Side-chain replacements in a nanobody designed against a Clostridium DUF3783 protein

The starting design was a 124-residue nanobody (VHH), modelled on a DUF3783 domain-containing protein from Clostridium and engaging it mainly through CDR3. All structures and outcomes described here are model predictions, and none was checked by experiment. Residues are numbered sequentially along each chain, with no antibody numbering scheme.

Target sequence, possibly one domain of the protein: MLNNQKTVLVYGFSQEQSSVLNSDKYDTVIVSKEMINMKLKDIIDGLRFETFESNSSKEQVVVFNNFTDEELKIMLSIIKGISPNAIKAVVTPTSINWSFKYLVEHLVEEREWYKANAKK

Starting nanobody: QVQLVESGGGLVQAGGSLRLSCAASERTFHIVAMGWFRQAPGKEREFVAAIDLFGGSTDYADSVKGRFTISRDNNKNTISLQMNSLKPEDTAVYYCAAAGIYLGDDLDNRYLHWGQGTQVTVSS

Modelled complex:
């Protein structure tokens, strides 16, 4: 079933960085700046629309679909080694209906809250 | 803003039981998990229990397994913690916490929203 597919969405990484994340255990999808207005659901389902967006984000973002916490711990360790400042997030039944652009905007806000409150 | 409101704390004798509740009063934050943490005097805040709001998976600290049960109320943004066989070592302020979609450097730092806490005191 398509909704059970493990998928990693990658935005803003170099080809060399992205290749570290390739695996036979999940799909790795490169999200381009032209895809930023696509819904997460459509990207995960394999659709590719070009939206001609000129307002791209400078962020490096990795989004996990259908990963267990144990798998996430492994992936977070890997990402720390290749891009320690990348934004990392999970897909939910709610966020799967968001555009990638809206997701990134939301995550930037959550990161600022995290920086202010975590480790205190 | 999400507000988390804890209730159900109090004083109980060792071997007794308490049930804590936590309700989210705002829905602008996309909650993926909720849980309980506690802080005893002079100690760091520690994880107690959590529940995933999509699959219902639960996780517990080793010190409370078999004694505490976390659950979610259907049709509400409310979780509960049933605490049985309480020990003096369980004495702490218990905090409800919620996690969004953002992951920090490790999964333990994903909880970004916290209640004000409710005191649980277990006398011997």
């Amino acid at each position: 079933m398509l909704n059970n597919q493990k998928t990693v969405l990658v935005y803003g990484f170099s080809q060399e960085q992205s290749s570290v994340l390739n695996s036979d255990k999940y799909d790795t999808v490169i999200v381009s700046k032209e895809m930023i207005n696509m819904k997460l659901k459509d990207i995960i389902d394999g659709l590719r629309f070009e939206t001609f967006e000129s307002n791209s984000s400078k962020e490096q973002v990795v989004v996990f679909n259908n990963f267990t916490d144990e798998e996430l711990k492994i992936m977070l360790s890997i990402i720390k080694g290749i891009s320690p400042n990348a934004i990392k997030a999970v897909v939910t039944p709610t966020s799967i209906n968001w555009s990638f652009k809206y997701l990134v905007e939301h995550l930037v806000e959550e990161r600022e809250w995290y920086k202010a409150n975590a480790k205190k | 803003q999400v507000q988390l409101v804890e209730s159900g704390g109090g004083l109980v004798q060792a071997g007794g039981s308490l049930r804590l509740s936590c309700a989210a009063s705002e829905r602008t934050f996309h909650i993926v998990a909720m849980g309980w943490f506690r802080q005893a005097p002079g100690k760091e805040r520690e994880f107690v229990a959590a529940i995933d709001l999509f699959g219902g998976s639960t996780d517990y600290a080793d010190s409370v397994k078999g004694r505490f049960t976390i659950s979610r109320d259907n049709n509400k943004n409310t979780i509960s913690l049933q605490m049985n066989s309480l020990k003096p070592e369980d004495t702490a302020v218990y905090y409800c916490a919620a996690a969004g979609i953002y992951l920090g450097d490790d999964l333990d730092n994903r909880y970004l929203h916290w209640g004000q806490g409710t005191q649980v005191t277990v006398s011997s």

Binder I101 and L103 formed backbone hydrogen bonds with target strand residues V90 and K88, respectively, and the leucine side chain lay among target F64, L72, L76, K88, A89 and V90. Binder L107 and R110 met the target helix bearing D69, while binder Y102, N109, L112 and H113 met the helix bearing W113 and Y114. CDR1 and CDR2 touched target T92, P93, T94 and W98.

Design 1. L103N in CDR3 lowered predicted affinity. The model could not place the variant reliably, so its contacts are unknown. The leucine had occupied a largely hydrophobic pocket, where a polar amide would probably shed water without finding good hydrogen-bond partners.

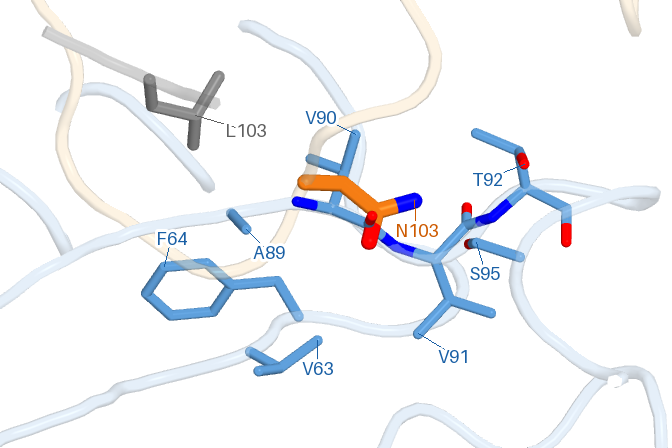
L103N laid onto the earlier design's pose near target F64, A89 and V90, with the old side chain gray, the new one orange and target residues blue. Throughout, dashed lines are the polar contacts of just the one model drawn; the text counts only contacts that most of the models share.

Design 2. I101L and D106S, both in CDR3, left predicted affinity about the same. The leucine kept the backbone bond to target V90 and the contact with W98, exchanged target H106 and L107 for T92 and S95, and added a backbone hydrogen bond to E110. Binder position 106 only grazed target L76 either way. Losses elsewhere, including the salt bridge from binder R110 to target D69, may have offset the gains.

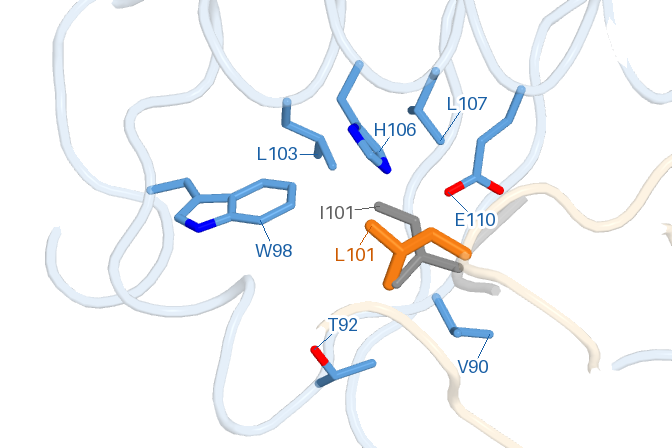
I101L among target V90, T92, W98, H106, L107 and E110.

Design 3. With G104P and N109H in CDR3, the nanobody was more likely to bind, by the model. The proline rested against target Y114, which the glycine had only brushed, whereas the histidine gave up the asparagine's hydrogen bond to that tyrosine. Proline may have stiffened the loop as well as adding nonpolar surface, although the two effects on the outcome were not separated by replacement. This became the running best.

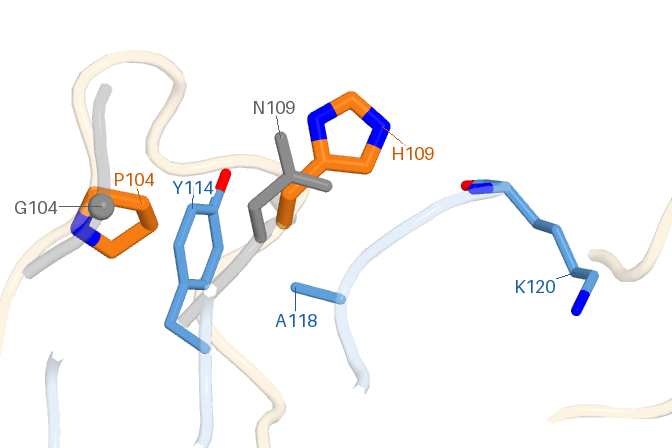
G104P and N109H with target Y114, A118 and K120.

Design 4. The pair I101P and P104D was computed to be unfavorable. Proline at 101 retained the backbone bond to target V90 but lost the isoleucine's contacts with target W98, H106 and L107. Aspartate at 104 scarcely reached target Y114. Either loss of nonpolar contact could have been responsible.

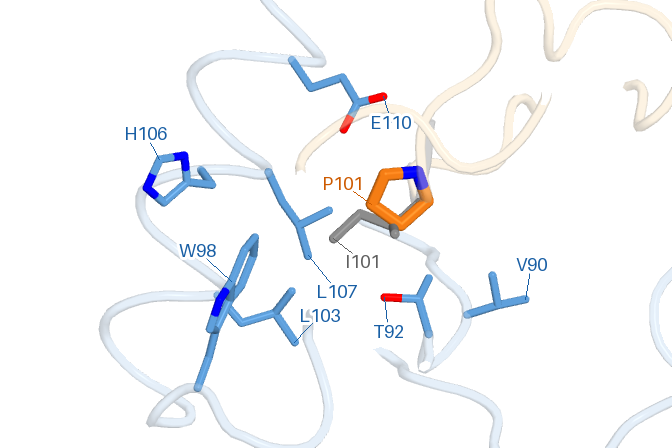
I101P near target V90, W98, H106 and L107.

Design 5. Predicted affinity was lower with P104D and L107I. Here the aspartate both touched target Y114 and hydrogen-bonded to it, while the isoleucine kept target K73 and L76 but lost D69. Both designs carrying this aspartate had fallen behind, consistent with a benefit from proline's rigidity, though each included a second replacement.

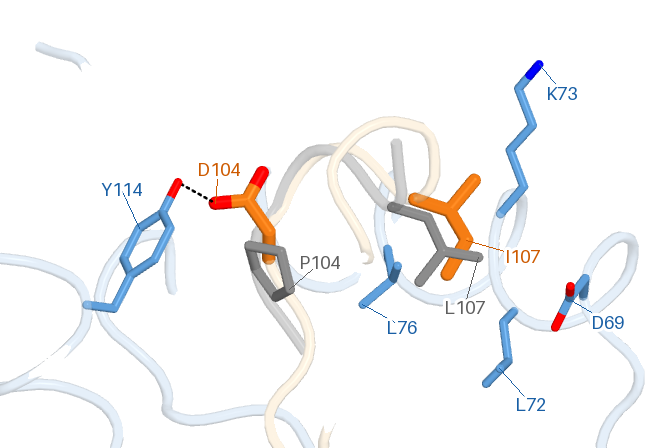
L107I and P104D with target D69, K73, L76 and Y114.

Design 6. F29S in CDR1 and L112F in CDR3 raised predicted affinity. The serine touched target T94, where the original phenylalanine had made no lasting contact. The new phenylalanine at 112 reached target W113 as well as Y114, plausibly because a broad ring suited these aromatic neighbors. Binder V32 lost contact with target T92. Both replacements were carried forward, with their separate contributions unresolved.

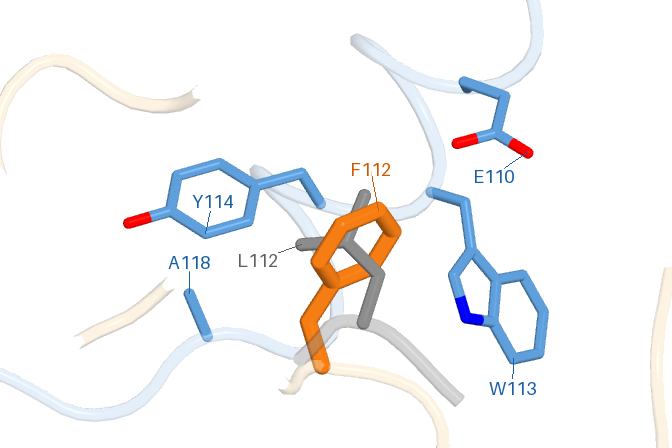
L112F beside target E110, W113 and Y114.

Design 7. F54L in CDR2, combined with I101Y, made the nanobody much less likely to bind, by the model. The leucine preserved the contacts with target T92 and P93. The tyrosine kept the backbone bond to target V90 and reached target T92 and L103, but lost target H106, and binder H30 lost target W98 and H106. The bulky ring may have crowded this region, although a cost from F54L could not be excluded.

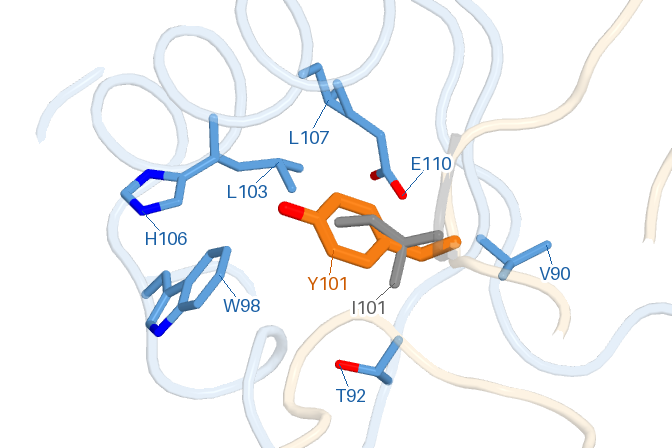
I101Y among target V90, T92, W98, L103, H106 and L107.

Design 8. G55S in CDR2 was computed to be favorable and joined the running best. Neither residue made a persistent contact with the target, so the contacts did not explain the gain.

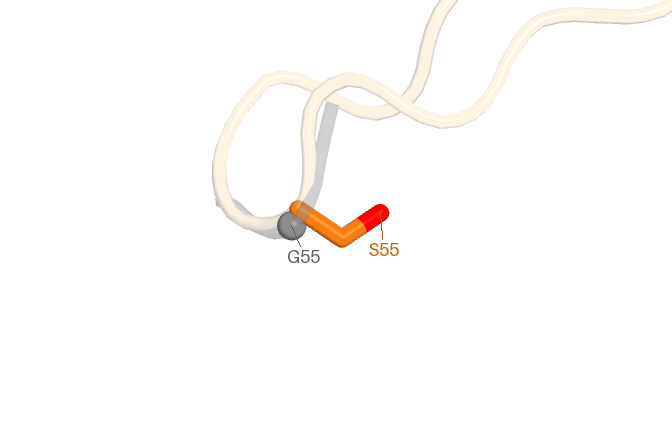
G55S, with no target residue close enough to be drawn.

Design 9. Predicted affinity was far lower with Y102K and L107F in CDR3, and the model found no dependable placement for the nanobody. The tyrosine had spanned target I87, L107, E110, R111 and Y114, and the binder's leucine had lain against target D69, K73 and L76. Lysine would remove a broad ring and bring positive charge near target R111, while phenylalanine might have been too large for the leucine's site. Either could have disrupted the interface.

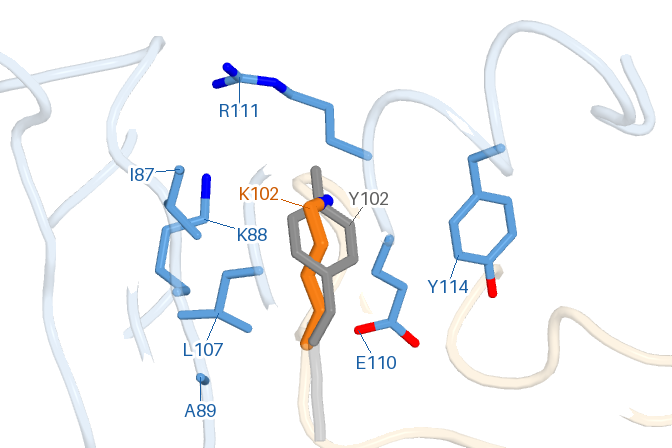
Y102K near target I87, L107, E110, R111 and Y114.

Design 10. Together, I101R and L103F were computed to be strongly unfavorable. The arginine gained a salt bridge to target E110 and a hydrogen bond to T92, but lost the side-chain contacts with target V90, H106 and L107. The phenylalanine did not reach target F64, and the nanobody shifted on the target. The new polar bonds apparently did not make up for a poorer hydrophobic fit.

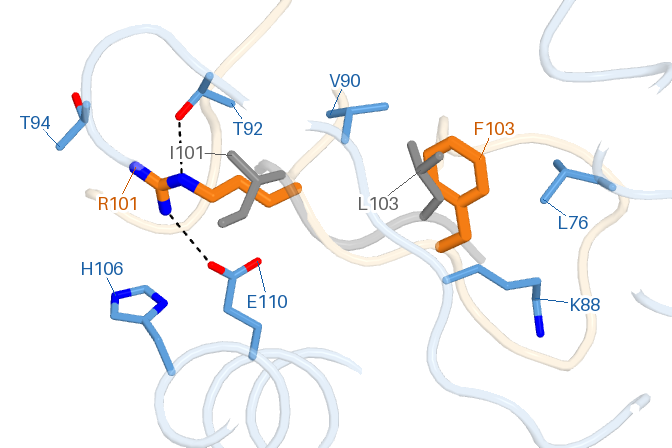
I101R and L103F with target L76, K88, V90, T92 and E110.

Design 11. L107G alone left the nanobody far less likely to bind, by the model. Removing the side chain abolished its contacts with target D69, K73 and L76, and binder H113 lost a hydrogen bond to target E110. The leucine probably mattered by covering target L76 and the nonpolar stem of K73, and glycine may also have loosened the loop.

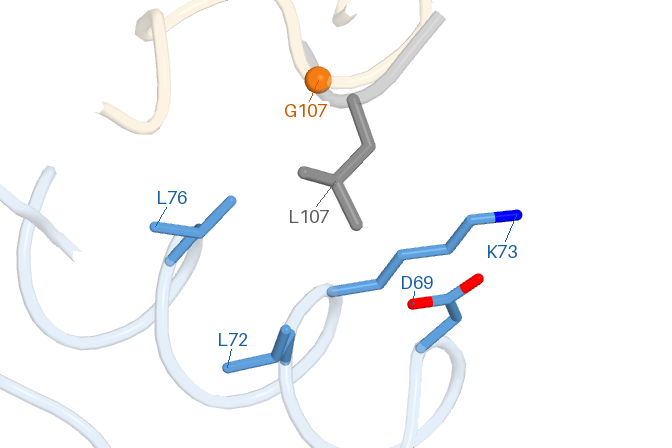
L107G opposite target D69, L72, K73 and L76.

Design 12. L103V with D105S in CDR3 had little net effect on predicted affinity. Valine kept the backbone bond to target K88 and the contacts with L76 and A89, but fell short of F64, L72 and V90. Serine turned the aspartate's salt bridge to target K88 into a hydrogen bond. Binder R110 lost its salt bridge, while new contacts from binder H109 to target Y114 and binder F112 to target E110 may have compensated. The running best was unchanged.

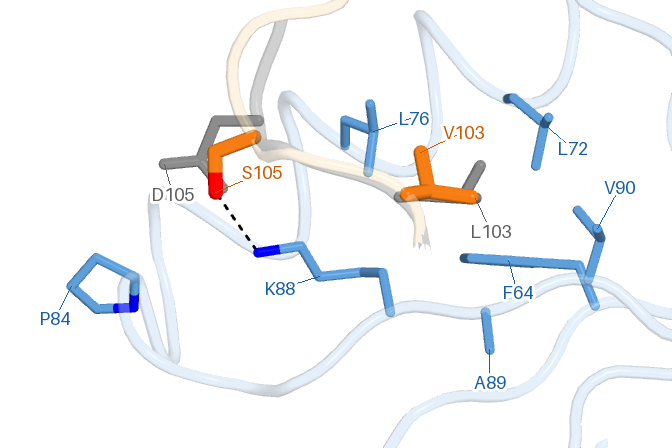
L103V and D105S with target F64, L72, L76, K88, A89 and V90.

Design 13. Predicted affinity was higher with G100S in CDR3. The serine formed a hydrogen bond to target E110, where glycine had made no sustained contact, and a small hydroxyl donor plausibly suited that carboxylate. Binder S29 also gained target W98, while binder I101 lost target H106. The replacement was retained.

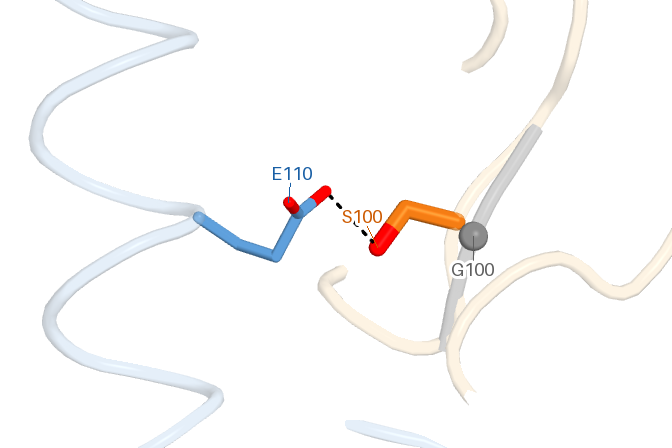
G100S beside target E110.

Design 14. F112I was computed to be unfavorable. The isoleucine still touched target Y114 but lost both the side-chain contact and the backbone hydrogen bond with W113. Leucine had also reached only Y114 just before design 6, suggesting that the ring bridged both target aromatics more reliably than an aliphatic side chain.

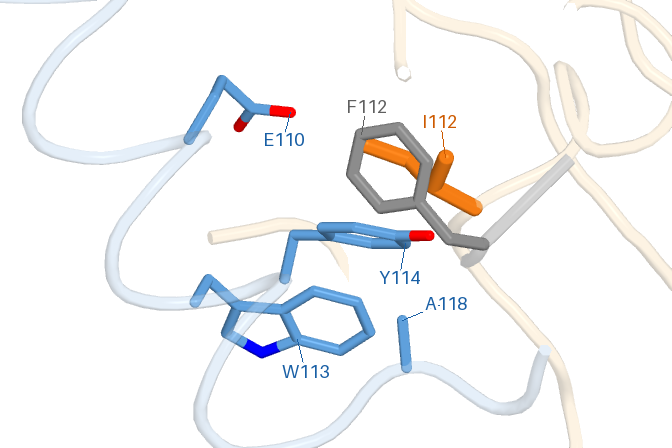
F112I beside target E110, W113 and Y114.

Design 15. On its own, L103F sharply lowered predicted affinity. The backbone bond to target K88 survived, but contact with F64 was lost, as was the salt bridge from binder R110 to target D69. Since the valine in design 12 had lost these too at little net cost, the ring's bulk was the likelier problem. This replacement could also have accounted for much of the decline in design 10.

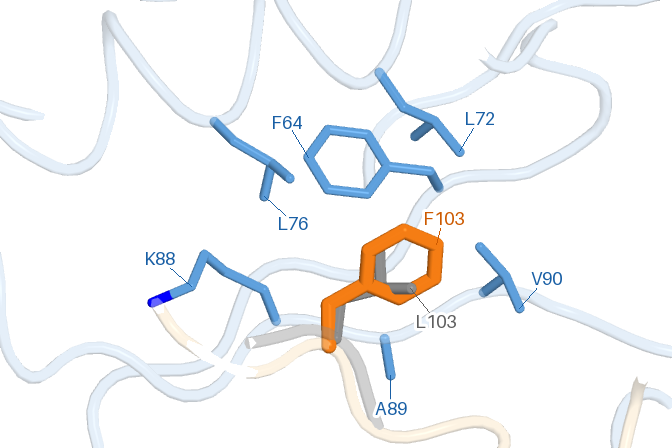
L103F among target F64, L72, L76, K88, A89 and V90.

Design 16. With I101L and D105R, the nanobody was less likely to bind, by the model. The leucine kept its backbone bond but moved its side-chain contact from target V90 to T92. The arginine lost the aspartate's contact with target K80 and salt bridge to K88, touching Y114 instead. Because I101L had been tolerated in design 2, positive charge near these lysines was the more plausible cause, though it was not tested alone.

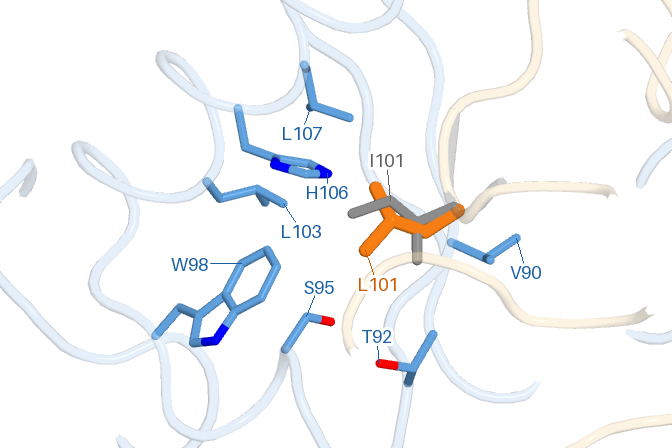
I101L among target V90, T92, W98 and L107.

Design 13 was the best overall, carrying F29S, G55S, G100S, G104P, N109H and L112F. Its predicted affinity was far higher than that of the starting design, and its interface was modelled with confidence.

Final nanobody: QVQLVESGGGLVQAGGSLRLSCAASERTSHIVAMGWFRQAPGKEREFVAAIDLFSGSTDYADSVKGRFTISRDNNKNTISLQMNSLKPEDTAVYYCAAASIYLPDDLDHRYFHWGQGTQVTVSS

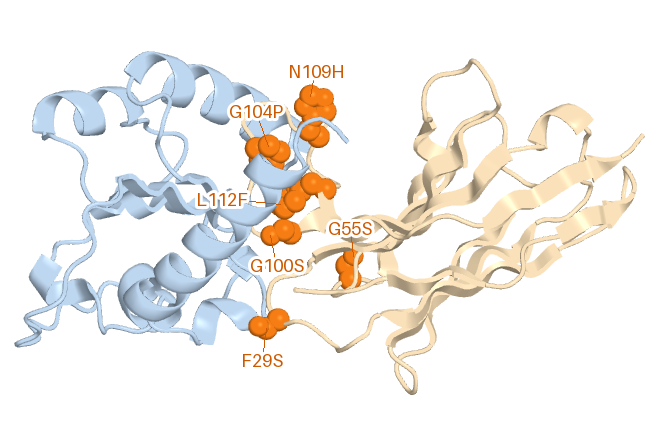
The final complex, with the target pale blue, the binder pale orange and side chains that differ from the start as orange spheres.

For this target, the predictions favored a CDR3 whose backbone paired with target K88 and V90 and whose aliphatic side chains covered the adjoining surface. Binder 103 called for leucine or possibly valine, and binder 107 for leucine against target K73 and L76. Isoleucine at 101 and tyrosine at 102 were retained throughout, although neither was replaced alone. Along the target helix from E110 to Y114, the model preferred a small hydrogen-bond donor at binder 100, an aromatic ring at 112 and, less certainly, proline at 104. Binder D105 and R110 complemented target K88 and D69, but both salt bridges could be lost with little net change. The clearest replacements to avoid were asparagine or phenylalanine at binder 103, glycine at 107 and isoleucine at 112. Paired replacements also argued, more tentatively, against proline, tyrosine or arginine at 101, lysine at 102, aspartate at 104 and arginine at 105.